# Mutating a minibinder against a Bacillus tail assembly chaperone

The target is a tail assembly chaperone from Bacillus.

Target sequence: MFFEIEGKEYELKLTYKAISEINKKYKGGAQEIVSVAMLGDLEIFEDAIYYGLLHTEQGFTREKIQDALEKLMEKQVLTQEYIKKVIQEVITDHFFYQATAQKMKAKMLQKVEKENPDSKEMMEELLA

Starting binder: SSDFEELRKEFSPSVVSAILDVFEVAEEFEEEAPEEYKESFRRNNERFRRNLIERALRMARRR

In silico complex, binder last:
């Protein structure tokens, strides 16, 4: 996916170096990263953008990223759905994290199906 | 606990129980974590719980 900053669009993608840096920040590794990512946490959202831009070698700071995000907020584009989409396309759908994300979600839905089967469909939507 | 009371106002006991099932699975991952990382997982689980509640309430208010 693409992100506009300072008048230009850049592809957000995690390289090996970017993944190495994210794993240093989140000491619980893929399980920690995936669990903060599942529900649109703002810290992992900003991390997806920051580390997703590292391959451009433009040196975008957190402040420049937050300035770009404030413009999206003013335009009412920065919705929870947008935040989740960015995290999903950059992090949870990445091959490095995808298996862990599927396993955690499946285990959660298995427990809901066993103990509260009438609520499973809603929980699938909540965890999507 | 105040966040949980808002869930109970918006959802049936069955849905609230299902949300608790999800929280129990997250806690199982914390319990299985290496001792060095348990505090990080605990803080992560607090964020996860808060975010799940906020999303659930947002879904209820959209309908």
């Amino acid at each position: 996916m693409f992100f506009e900053i300072e008048g230009k669009e850049y592809e957000l993608k995690l390289t090996y170096k970017a993944i190495s840096e994210i794993n240093k920040k989140y000491k619980g590794g893929a399980q920690e990263i995936v669990s903060v990512a599942m529900l649109g946490d703002l810290e992992i959202f900003e991390d997806a953008i920051y580390y997703g831009l590292l391959h451009t070698e433009q040196g975008f700071t957190r402040e420049k990223i937050q300035d770009a995000l404030e413009k999206l907020m003013e335009k009412q584009v920065l919705t929870q759905e947008y935040i989740k989409k960015v995290i999903q396309e950059v992090i949870t759908d990445h091959f490095f994290y995808q298996a862990t994300a599927q396993k955690m979600k499946a285990k959660m839905l298995q427990k809901v199906e066993k103990e509260n089967p009438d609520s499973k469909e809603m929980m699938e939507e909540l965890l999507a | 606990s105040s966040d949980f009371e808002e869930l109970r106002k918006e959802f049936s006991p069955s849905v609230v129980s299902a949300i608790l099932d999800v929280f129990e699975v997250a806690e199982e991952f914390e319990e299985e974590a290496p001792e060095e990382y348990k505090e990080s997982f605990r803080r992560n689980n607090e964020r996860f719980r808060r975010n799940l509640i906020e999303r659930a309430l947002r879904m209820a208010r959209r309908r």

Every structure and every effect on binding here is a computed prediction, not a measurement.

## Round 1

The starting binder is our first template, the design to beat. It receives aspartate 21 to asparagine, arginine 55 to lysine and arginine 58 to glutamate. Asp21 sits near the target's like-charged Glu115, Arg55 touches target Lys84 and Leu126, and Arg58 rests on target Gln80.

When these mutations enter the template, predicted binding declines. Asn21 hydrogen-bonds to Glu115, but Lys55 stops packing against Lys84 and Glu58 has no steady partner. The lost arginine contacts may be responsible. The template stays.

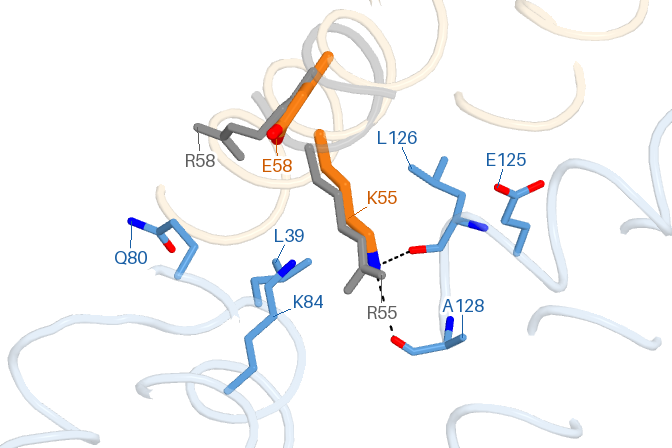
Arginine 55 to lysine and arginine 58 to glutamate (old side chains gray, new orange), with target Gln80, Lys84 and Leu126 in blue. Each close-up shows one of several predicted models, with close polar atoms joined by dashes; a bond that most other predictions lack is treated as absent in the text.

## Round 2

Tyrosine 37 to asparagine replaces a ring lying against target Lys27. We can expect binding to be neither stronger nor weaker. Asn37 touches target Lys27 and Gly28 and hydrogen-bonds to the Lys27 backbone, perhaps making up for the ring. It is not kept.

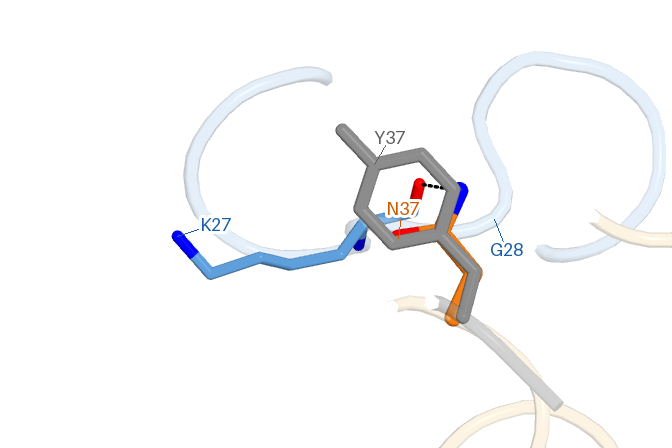
Tyrosine 37 to asparagine, with target Lys27 and Gly28.

## Round 3

Serine 17 to aspartate changes a hydrogen-bond partner of target Asn116. Checked in silico, it looks like a wash, and the template stays. Asp17 only grazes Asn116, suggesting that the bond contributes little.

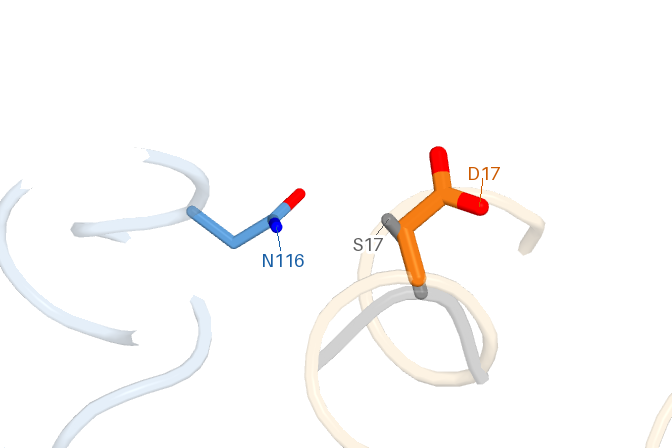
Serine 17 to aspartate, beside target Asn116.

## Round 4

Phenylalanine 29 to asparagine removes a ring nestled among target Gln31, Met104 and Lys107. The model suggests much looser binding and cannot place the binder reliably. A small amide probably cannot cover the methionine and the lysine's hydrocarbon stem as a ring does. Phe29 stays.

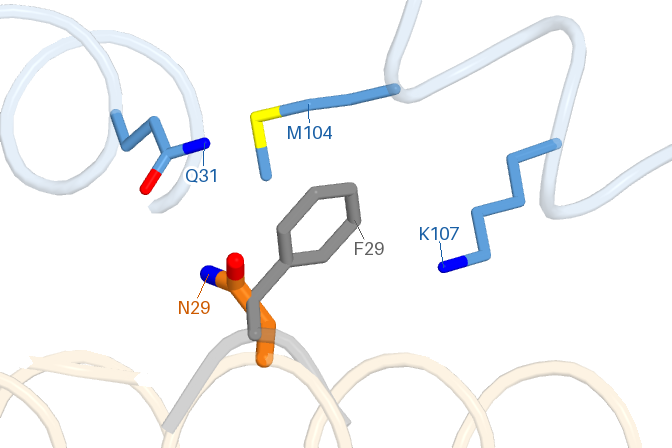
Phenylalanine 29 to asparagine, overlaid on the template's pose, with target Gln31, Met104 and Lys107.

## Round 5

Alanine 18 to tryptophan comes with arginine 47 to glutamate. Ala18 tucks against target Val112, Asn116 and Met123, while Arg47 forms salt bridges with target Asp41 and Glu43.

This binder is predicted to stick far worse than the template and is dropped. Its placement is uncertain, but tryptophan may crowd a tight space, and glutamate would face an acidic patch. Either could be enough.

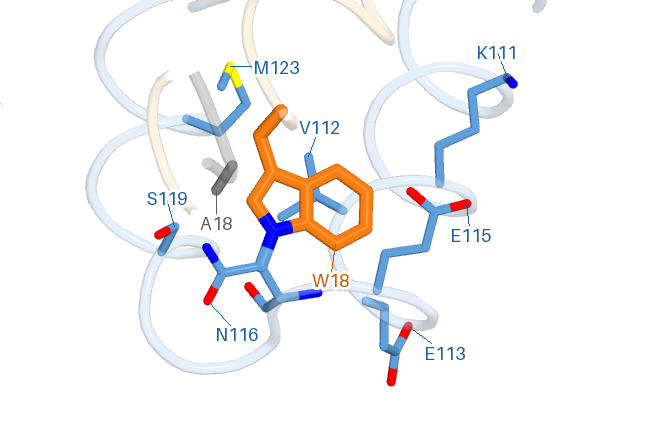
Alanine 18 to tryptophan, with target Val112, Asn116 and Met123.

## Round 6

Valine 15 to asparagine joins tyrosine 37 to glutamine. Val15 touches target Met122 and bonds through its backbone to target Ser119; Tyr37 leans on target Lys27.

The model expects binding to rise, and this becomes the template. Asn15 adds a side-chain hydrogen bond to Ser119, and Gln37 bonds to the Lys27 backbone. Similar contacts at position 37 make no difference in round 2, which points toward Asn15, though neither mutation is tested alone.

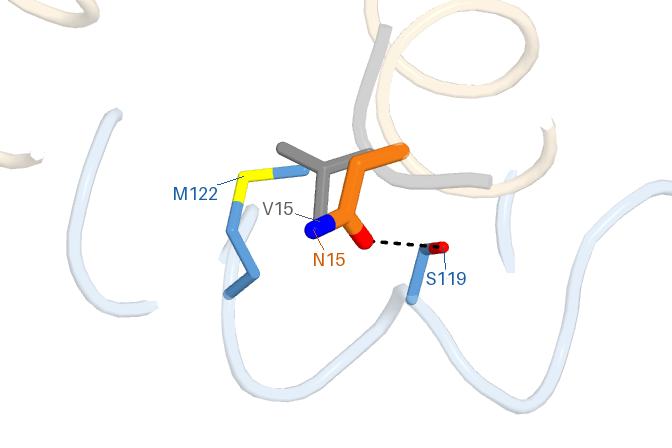
Valine 15 to asparagine, with target Ser119 and Met122.

## Round 7

Methionine 59 to tyrosine alters a residue lying across target Met122, Glu125 and Leu126. With it in the template, predicted binding holds steady. The ring meets the same partners, so either bulky side chain seems to serve. The template is unchanged.

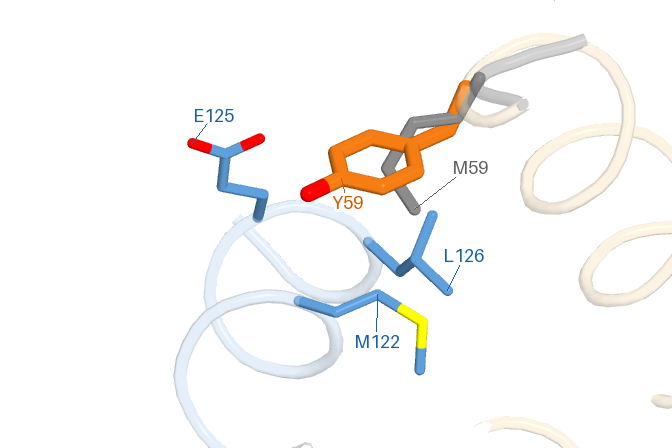
Methionine 59 to tyrosine, with target Met122, Glu125 and Leu126.

## Round 8

Glutamate 24 to glycine and arginine 63 to phenylalanine replace residues salt-bridged to target Lys111 and Glu125, respectively. There is reason to expect about the same binding. Neither newcomer makes a lasting contact, so these bridges look dispensable. Neither mutation is kept.

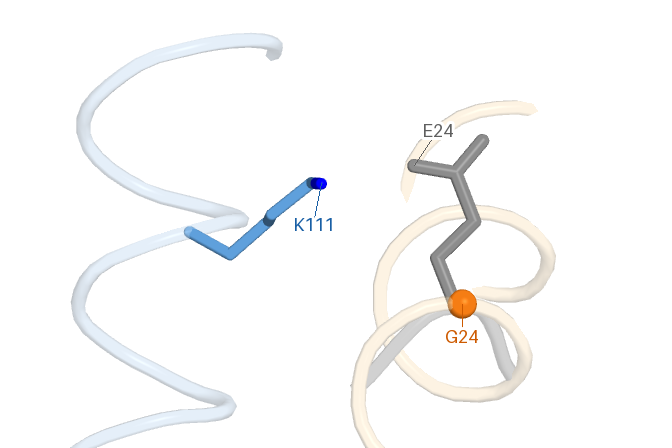
Glutamate 24 to glycine, beside target Lys111.

## Round 9

Asparagine 15 to threonine accompanies asparagine 51 to glutamate. Asn15 bonds to target Ser119, and Asn51 touches target Leu39.

In silico, this looks like a downgrade, and it is dropped. Both Thr15 and the binder's Ser14 lose their bonds to Ser119. Glu51 still touches Leu39 but may put negative charge near target Asp41, so either mutation could contribute.

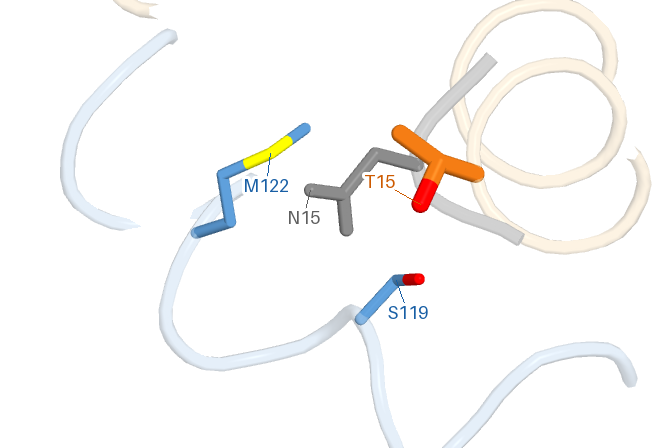
Asparagine 15 to threonine, with target Ser119 and Met122.

## Round 10

Phenylalanine 29 to tyrosine adds a hydroxyl to the ring among target Gln31, Met104 and Lys107. The modeled complex suggests tighter binding, giving a new template.

Tyr29 keeps the same partners, consistent with a site that prefers an aromatic ring. Farther away, binder Arg55 gains a bond to the target's Met38 backbone, but the local contacts do not explain the improvement.

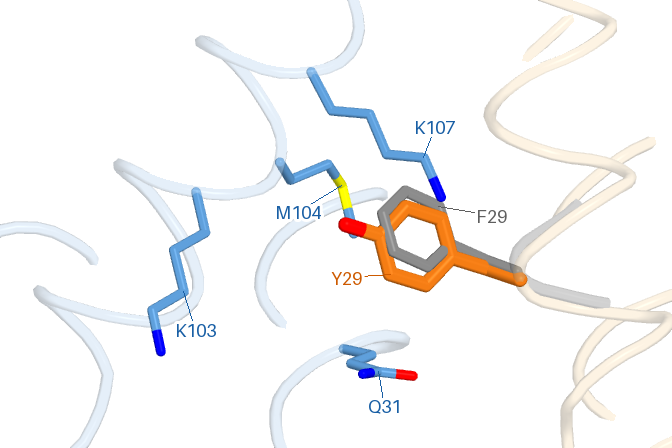
Phenylalanine 29 to tyrosine, with target Gln31, Lys103, Met104 and Lys107.

## Round 11

This round combines asparagine 15 to threonine, glutamine 37 to glutamate and methionine 59 to arginine. On the target, the old residues meet Ser119, the Lys27 backbone and the Met122 patch, respectively.

The variant is predicted to stick worse than the template, which stays. Arg59 gains a salt bridge with target Glu125 but leaves Met122, and the bonds to Ser119 and the Lys27 backbone disappear. The new bridge apparently cannot repay those losses.

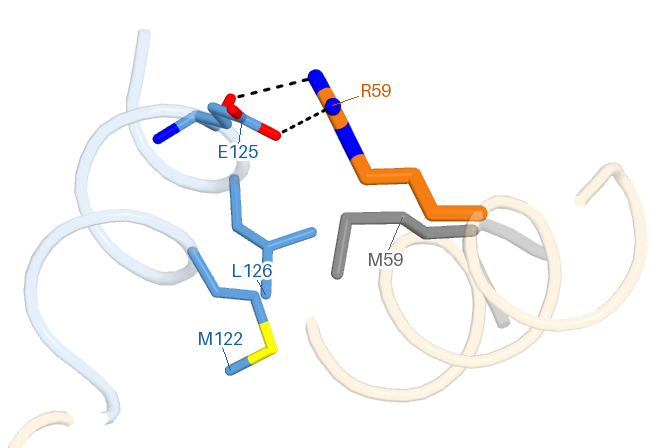
Methionine 59 to arginine, with target Met122, Glu125 and Leu126.

## Round 12

Aspartate 21 to proline changes a residue in the binder's second helix that touches target Lys111 and Glu115 and bonds to target Asn116. The model expects binding to fall sharply and finds no convincing arrangement. Proline lacks the backbone hydrogen a helix relies on, so it probably distorts this one. Asp21 stays.

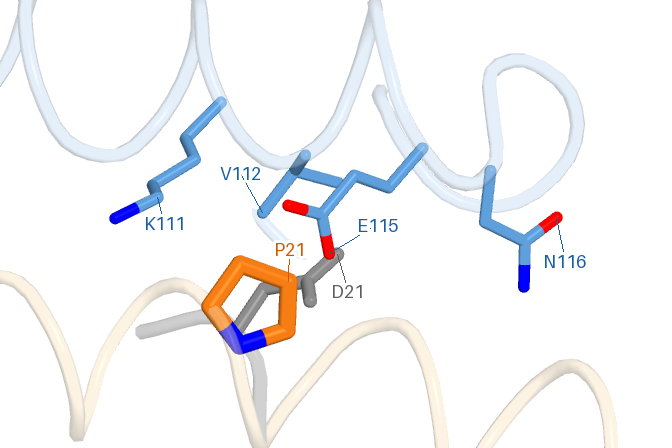
Aspartate 21 to proline, with target Lys111, Val112, Glu115 and Asn116.

## Round 13

Serine 14 to lysine, asparagine 51 to leucine and methionine 59 to tyrosine arrive together. The old residues meet the target at Ser119, Leu39 and the Met122 patch, respectively.

When they are introduced, predicted binding improves, and all three carry forward. Lys14 forms a salt bridge with target Asp118 while retaining the backbone bond to Ser119. Leu51 spreads over target Val36, Leu39 and Asp41, a partly greasy surface. Since Tyr59 alone is neutral in round 7, the other two are likelier contributors.

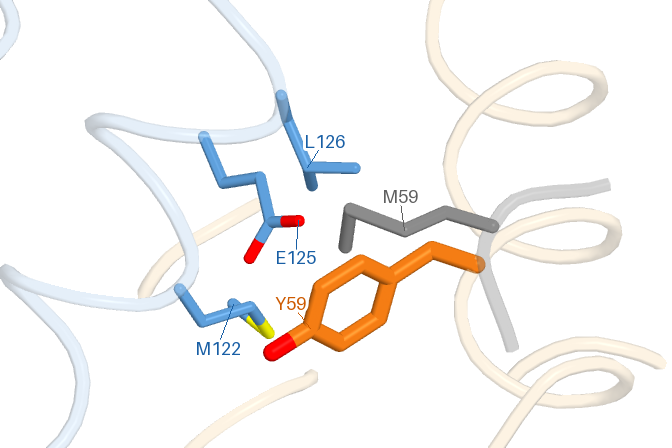
Methionine 59 to tyrosine, beside target Met122, Glu125 and Leu126.

## Round 14

The mutations are serine 17 to asparagine, alanine 33 to glutamine, glutamine 37 to asparagine and asparagine 44 to serine. Ser17 bonds to target Asn116, Gln37 to the target's Lys27 backbone, and Asn44 to target Glu32 and Ser35. Ala33, in a loop, has no regular partner.

We can expect stronger binding, and this becomes the template. Gln33 reaches target Gln31 with a hydrogen bond, Asn37 keeps the Lys27 bond, Ser44 bonds to Glu32, and Asn17 only brushes Asn116. A better polar fit may explain the gain, but no single mutation can take credit.

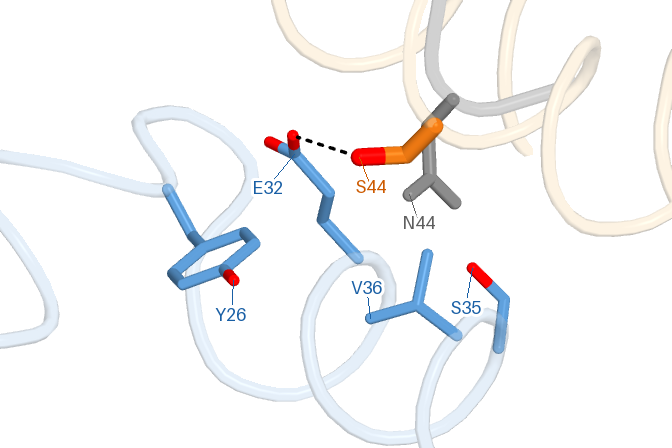
Asparagine 44 to serine, with target Tyr26, Glu32, Ser35 and Val36.

## Round 15

Aspartate 21 to asparagine, now alone, removes the negative charge beside target Glu115. Computationally it looks like a draw, and is not kept. Asn21 bonds to target Glu115 and Asn116, so the repulsion it relieves seems minor. This also suggests that the arginine mutations drive the decline in round 1.

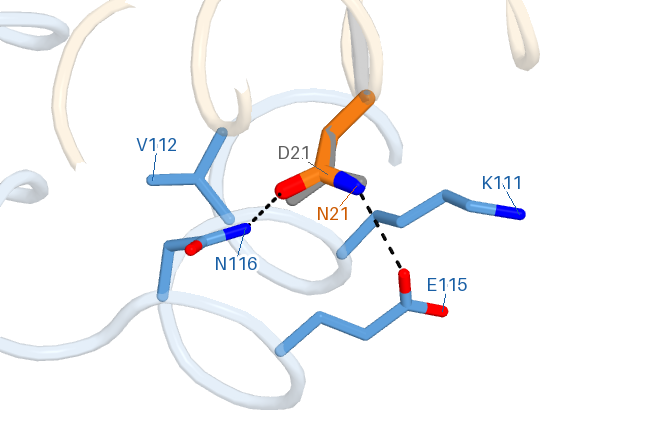
Aspartate 21 to asparagine, with target Lys111, Val112, Glu115 and Asn116.

## Round 16

Alanine 26 to methionine lengthens a side chain that scarcely reaches target Met108. The modeled complex suggests unchanged binding, so Ala26 stays. Met26 settles against target Ser35, Met104 and Met108, but the cost of immobilizing a flexible chain may offset that packing.

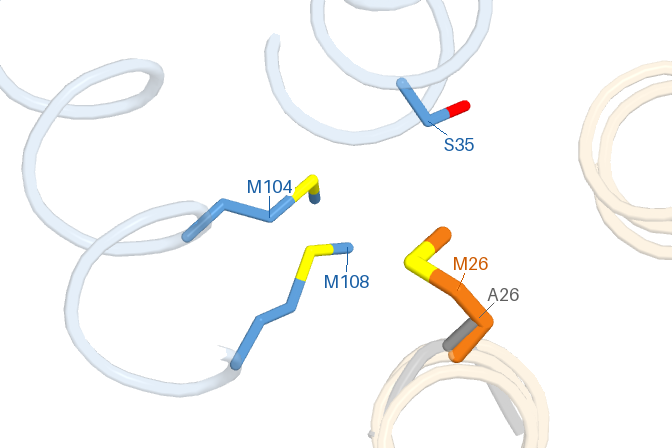
Alanine 26 to methionine, with target Ser35, Met104 and Met108.

## Round 17

Aspartate 3 to serine joins asparagine 15 to threonine and glutamine 33 to tyrosine. Asp3 has no stable target contact, while Asn15 and Gln33 bond to target Ser119 and Gln31, respectively.

This binder is predicted to stick worse than the template and is dropped. Tyr33 keeps the Gln31 bond and adds one to the target's Gly28 backbone, but binder positions 14 and 15 let go of Ser119. Every Thr15 variant shares that loss, making it a likely cause, although Thr15 is never tested alone.

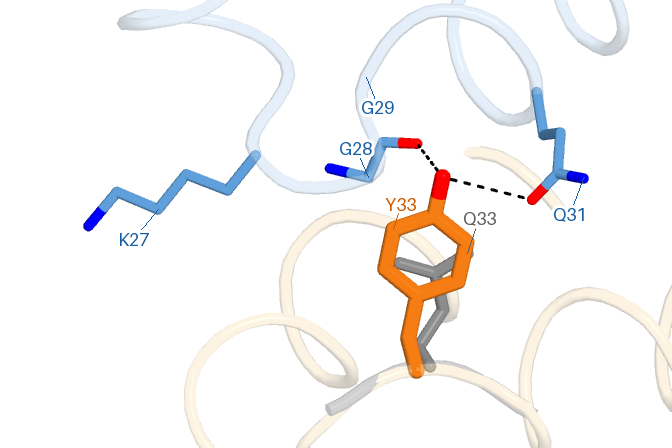
Glutamine 33 to tyrosine, with target Lys27, Gly28, Gly29 and Gln31.

## What this target wants

The best design is the round 14 template, predicted to bind far better than the start. It carries Lys14, Asn15, Asn17, Tyr29, Gln33, Asn37, Ser44, Leu51 and Tyr59.

Final binder: SSDFEELRKEFSPKNVNAILDVFEVAEEYEEEQPEENKESFRRSNERFRRLLIERALRYARRR

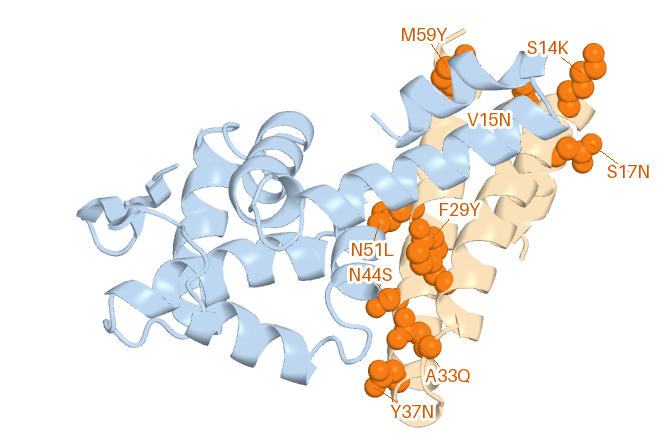
The final complex, with the target pale blue, the binder pale orange and side chains that differ from the start as orange spheres.

The predictions favor a hydrophobic face on the binder's second and third helices. Position 29 wants an aromatic ring against target Met104, with tyrosine the best tried. Leucine at 51 fits against target Leu39, and methionine or tyrosine at 59 covers target Met122 and Leu126. The binder's Val22, Val25, Phe48 and Leu52 complete this face, though none is mutated here.

Around it, the favored designs make specific polar contacts: Lys14 and Asn15 with target Asp118 and Ser119, amides at 33 and 37 with target Gln31 and the Lys27 backbone, and Arg47 with target Asp41 and Glu43.

The predictions argue against asparagine at 29 and proline at 21. Less directly, because they appear only in combinations, threonine at 15, tryptophan at 18 and glutamate at 47 also look worth avoiding.